The starting design is a 90-residue minibinder modelled against the toxin component of a Fic family toxin-antitoxin system from Streptomyces. All structures and binding effects described here come from computer prediction, and none from a laboratory measurement.

Target sequence: MTAQNLLALAGELPGDPACEDLSKLDAVLARPCARYLGREVCGTDWLKAAAMLETAVRLRPLEKHNDLFAWVIARVFLDMNGHWLDAPPEAALDLVSDSRHGRVTVPQIAARLRKWAAG

Starting design: DEEEIQERILKIAEEKMERAVKEYKKKNGKSGEDIEDLRVRLMKALYSAMREFYRRYFEKGDDDDDDDKILIKFLDLLFEQYRKVWKEIQ

The binder meets the target with its second and third helices. Helix 2 lies along the target's Leu9, Glu12, Leu13 and Pro14, and forms salt bridges to the target's Glu12 and Asp79. Helix 3 begins near the target's Arg60 and His65, crosses a largely hydrophobic surface made of Leu68, Trp71, Val72, Leu93 and Val96, and continues past Arg75 to Trp84. Each mutant is compared with the current lead, initially this design.

The first mutant carries Asp68Thr. In helix 3, the binder's Asp68 hydrogen-bonds to the target's His65 and to the backbone of Asp67 and Leu68, though it sits close to the negative charge of Asp67. The edit is predicted to be harmless but no help, and is not kept. Threonine rests against the target's Leu68 and Leu93, and the binder shifts, losing salt bridges to the target's Arg60 and Asp79. Relief from charge repulsion may offset the lost polar contacts.

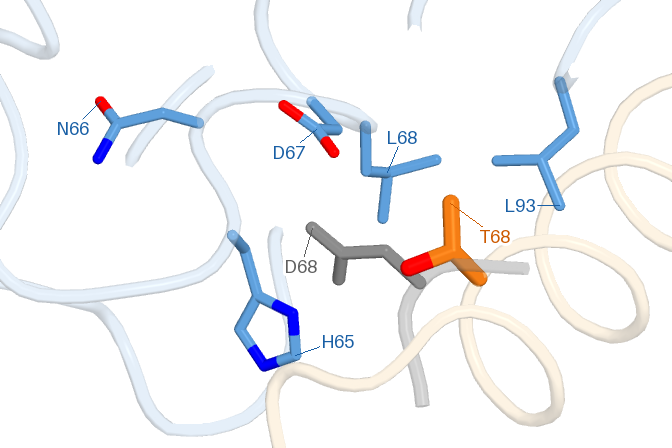
Asp68Thr near the target's His65, Asp67, Leu68 and Leu93, with the old side chain gray, the new one orange and target residues blue. In every panel, a dashed line is a polar contact in that particular model; the text follows the consensus of the predictions, so the two can differ.

Leu71Glu changes a helix 3 leucine that lies against the target's Pro14 and Leu68. It is predicted to impair binding severely and is discarded. No reliable pose emerges, so its contacts cannot be read. A likely cause is the cost of stripping water from a carboxylate between nonpolar neighbours.

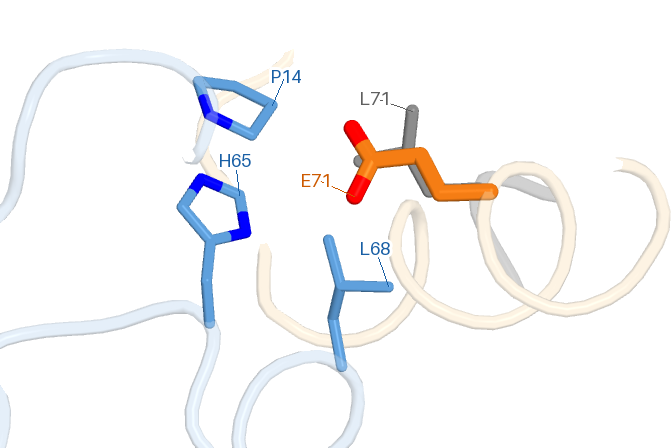
Leu71Glu with the target's Pro14, His65 and Leu68.

Next comes Ile72Val. The binder's Ile72 reaches across the target's Asp67, Leu68, Trp71, Leu93 and Val96. This edit is expected to hurt, and the current lead stands. Valine, one carbon smaller, retains only Trp71 and Leu93, which suggests that it leaves the site underfilled.

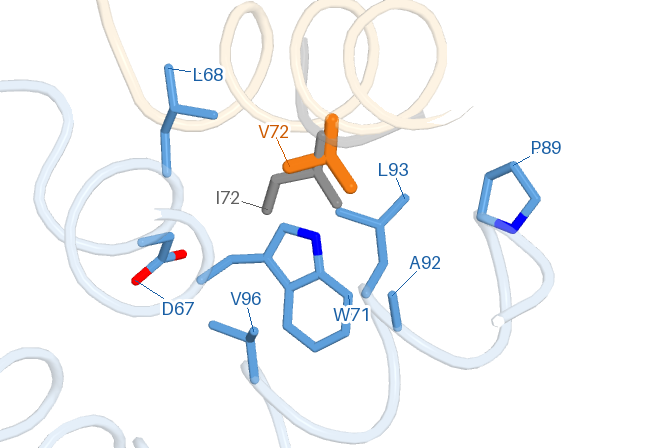
Ile72Val among the target's Asp67, Leu68, Trp71, Leu93 and Val96.

One turn along the helix, Leu75Phe replaces a leucine that touches the target's Val72. The edit is predicted to improve binding greatly, and this mutant becomes the current lead. Phenylalanine keeps Val72 and also reaches the target's Trp71 and Arg75. Its broad ring probably fills space that leucine leaves open, and aromatic rings generally pack well beside tryptophan and arginine.

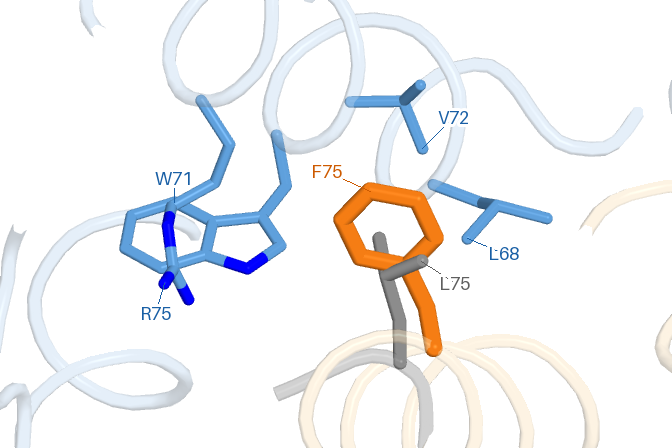
Leu75Phe with the target's Leu68, Trp71, Val72 and Arg75.

With Phe75 in place, Ile72Lys alters the isoleucine now lying against the target's Asp67, Leu68, Trp71 and Leu93. It is predicted to be very harmful and is dropped. Lysine still contacts the target's Leu68, Trp71 and Leu93, along with Val96, but forms no salt bridge with Asp67. The likely problem is an unpaired charge in hydrophobic surroundings, however well the chain fits.

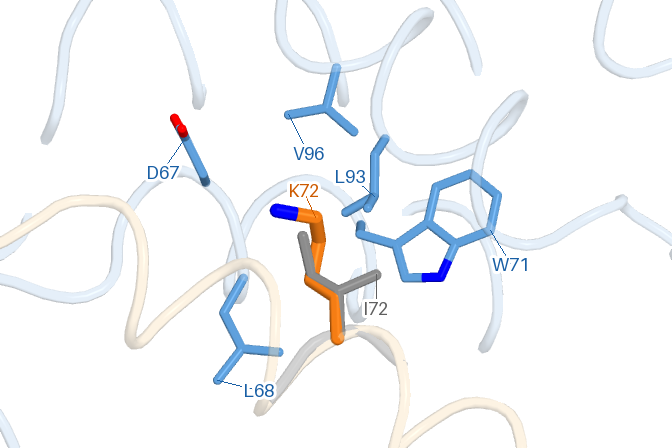
Ile72Lys among the target's Asp67, Leu68, Trp71, Leu93 and Val96.

Phe75Glu puts an acid where the binder's ring meets the target's Trp71, Val72 and Arg75. The mutant is expected to hurt binding badly, so Phe75 stays. Glutamate does form a salt bridge with the target's Arg75, but loses Trp71 and Val72. That ion pair appears to be a poor exchange for nonpolar packing.

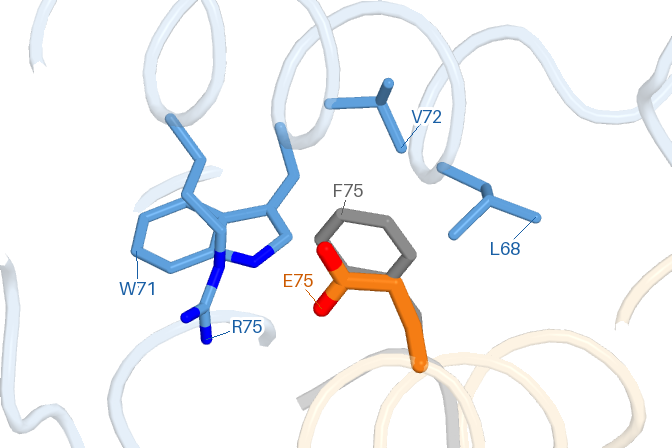
Phe75Glu with the target's Trp71, Val72 and Arg75.

On helix 2, Arg51Asn replaces an arginine that makes both a salt bridge with the target's Glu12 and a hydrogen bond to its backbone. Predicted binding is about the same, and the edit is not adopted. Asparagine gives up the salt bridge and keeps the backbone bond, so the charge pairing seems dispensable.

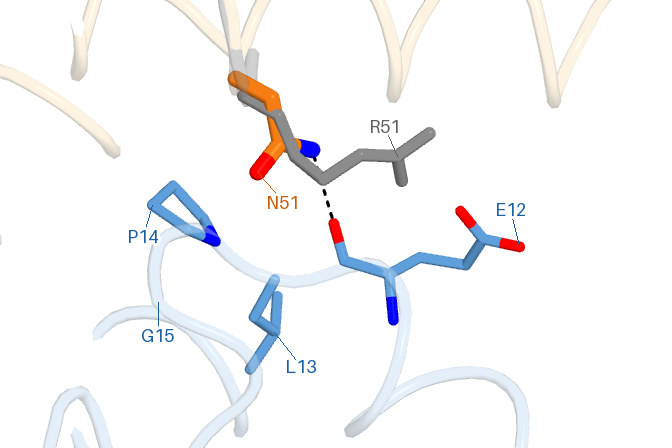
Arg51Asn beside the target's Glu12, Leu13, Pro14 and Gly15.

Arg51Phe swaps the same arginine, with its links to the target's Glu12, for an aromatic residue. This is predicted to impair binding, and Arg51 remains. Phenylalanine finds no lasting contact with the target, and its side chain cannot donate a hydrogen bond. Taken with the asparagine mutant, this suggests that the bond to the Glu12 backbone is the useful one.

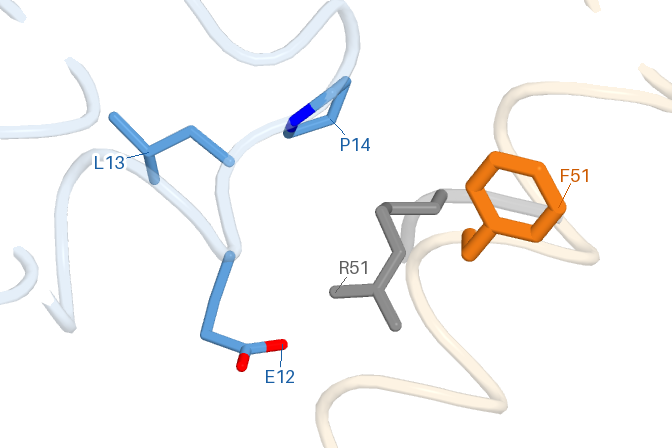
Arg51Phe beside the target's Glu12, Leu13 and Pro14.

Ile72Gln returns to the isoleucine that contacts the target's Asp67, Leu68, Trp71 and Leu93. The edit is predicted to be harmless, with no gain, and is left out. Glutamine touches only Trp71 and Leu93, just as valine does, so contacts alone do not explain their different outcomes. Perhaps its longer, uncharged chain fills enough space while letting the amide reach water.

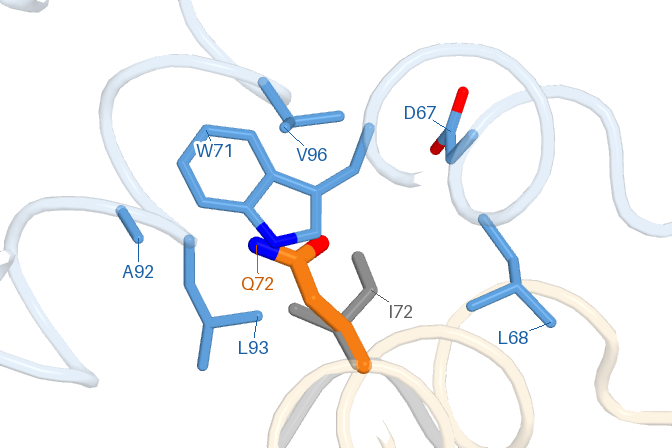
Ile72Gln among the target's Leu68, Trp71, Leu93 and Val96.

Lys73Leu changes a helix 3 lysine that rests on the target's Pro89 and Leu93. It is predicted to be helpful, and the current lead now carries both Phe75 and Leu73. Leucine touches the same residues, probably suiting their nonpolar surface better than a flexible, charged side chain. Elsewhere, the binder's Asp63 gains a salt bridge to the target's Lys64 and a hydrogen bond to His65, which may contribute.

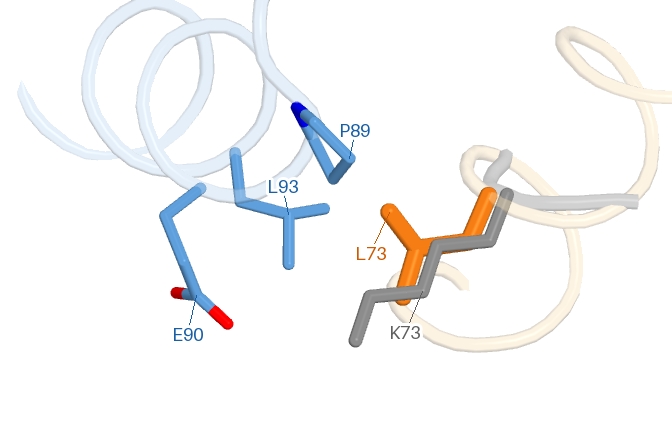
Lys73Leu with the target's Pro89, Glu90 and Leu93.

Glu80Ser shortens a helix 3 residue that has no consistent contact with the target. The edit is expected neither to help nor to hurt, and is not carried forward. Serine only grazes the target's Trp84, so this position probably lies too far out to matter much.

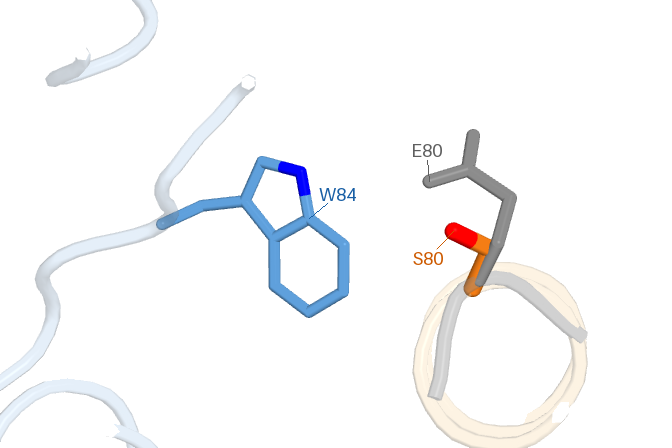
Glu80Ser near the target's Trp84.

Near the binder's C-terminus, Lys87Tyr replaces a lysine lying against the target's Trp84. Binding is predicted to change little, and the current lead holds. Tyrosine also meets that tryptophan, while the binder's Trp86 loses contact with it. One contact may simply substitute for another here.

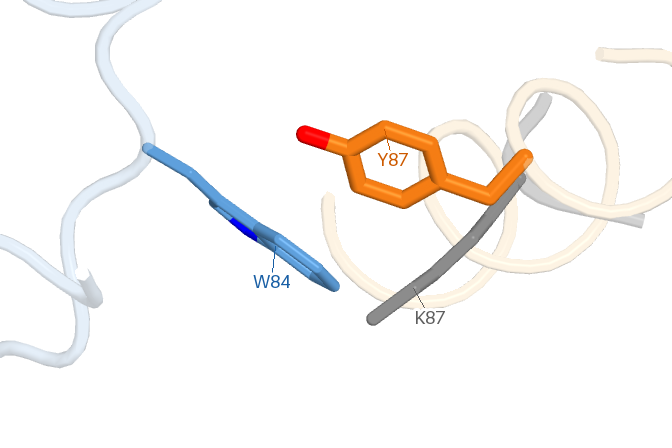
Lys87Tyr beside the target's Trp84.

Lys69Arg exchanges one basic residue for another where the binder touches the target's Leu93. It is predicted to be neutral and is set aside. Arginine keeps Leu93 and adds a salt bridge to the target's Glu90, but the binder's Asp65 loses its bridge to Arg60 and its Asp63 loses the bond to His65. The gain and the losses may cancel.

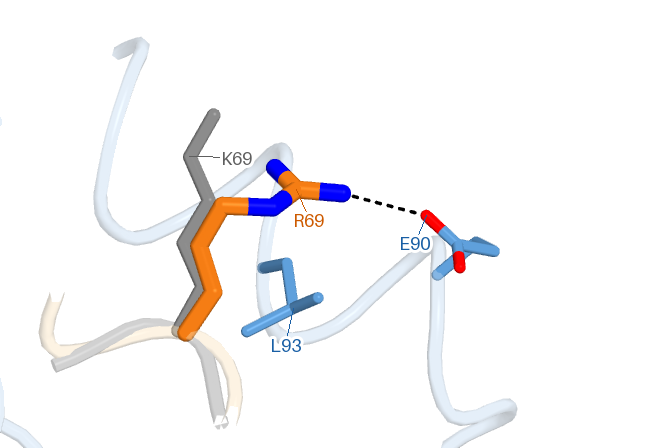
Lys69Arg with the target's Glu90 and Leu93.

In the loop before helix 3, Asp63Glu lengthens the acid that pairs with the target's Lys64 and hydrogen-bonds to His65. The edit is predicted to be harmless without improving binding, so Asp63 stays. Glutamate loses those interactions and merely brushes His65. They seem to be worth little, perhaps because water competes for them in a loop.

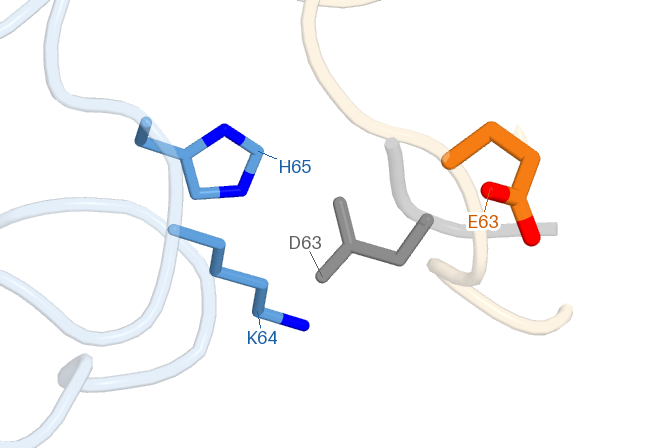
Asp63Glu beside the target's Lys64 and His65.

Ile72Asn places a short amide where the binder's isoleucine spans the target's Asp67, Leu68, Trp71, Leu93 and Val96. A large loss of binding is predicted, and the mutant is rejected. It has no dependable pose to inspect. Asparagine is shorter than the tolerated glutamine and less suited to a helix, so it may both underfill the site and hold its polar group against the hydrophobic surface.

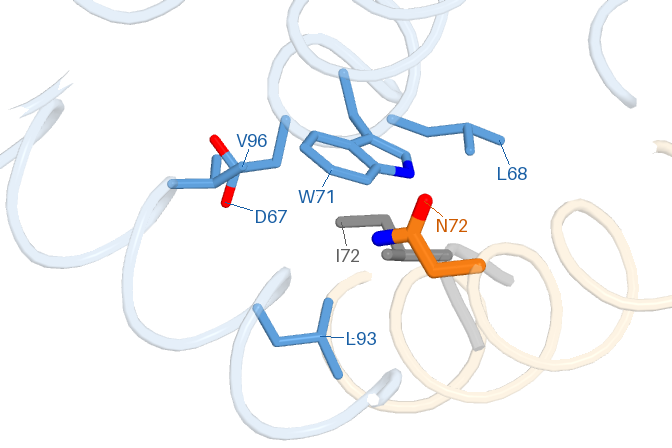
Ile72Asn with the target's Asp67, Leu68, Trp71, Leu93 and Val96.

Phe75Tyr adds a hydroxyl to the ring that sits against the target's Trp71, Val72 and Arg75. This is expected to hurt, and phenylalanine is retained. Tyrosine keeps Val72 and Arg75 but loses Trp71. The hydroxyl, which finds no hydrogen-bond partner on the target, may push the ring out of its preferred position.

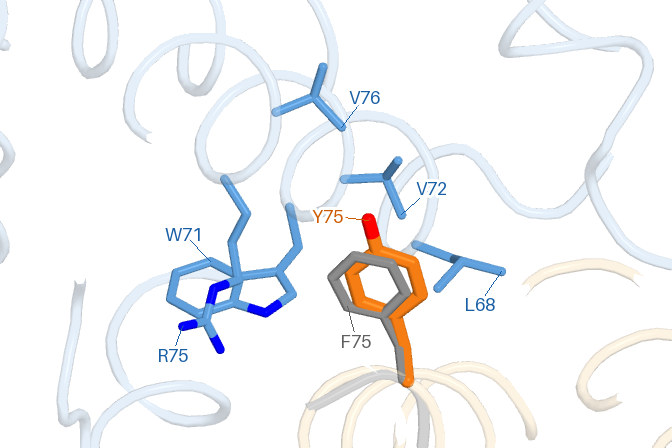
Phe75Tyr with the target's Trp71, Val72, Arg75 and Val76.

The best design overall combines Leu75Phe and Lys73Leu. It has a confidently modelled interface and is predicted to bind far better than the starting design.

Final design: DEEEIQERILKIAEEKMERAVKEYKKKNGKSGEDIEDLRVRLMKALYSAMREFYRRYFEKGDDDDDDDKILILFFDLLFEQYRKVWKEIQ

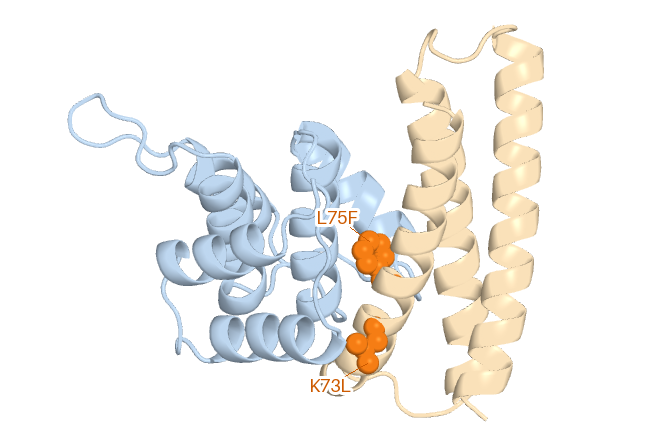
The whole final complex, with the target pale blue, the binder pale orange and the side chains changed by Leu75Phe and Lys73Leu as orange spheres.

For this target, the predictions favor a nonpolar core on the binder's helix 3. Position 75 does best with phenylalanine against the target's Trp71, Val72 and Arg75, ahead of leucine, tyrosine and glutamate. Position 72 suits isoleucine, spread across the target's Leu68, Trp71, Leu93 and Val96, although glutamine is tolerated. Leucine is favored over glutamate at position 71, beside the target's Leu68, and over lysine at position 73, against the target's Pro89 and Leu93. On helix 2, position 51 appears to need a hydrogen-bond donor for the target's Glu12 backbone, and either arginine or asparagine serves.

The predictions are largely indifferent to the edits tried at binder positions 63, 68, 69, 80 and 87, and a new salt bridge is no guarantee of a gain. They argue against a charge at binder position 71, 72 or 75, a short side chain at 72, a hydroxyl on the ring at 75, and phenylalanine at 51.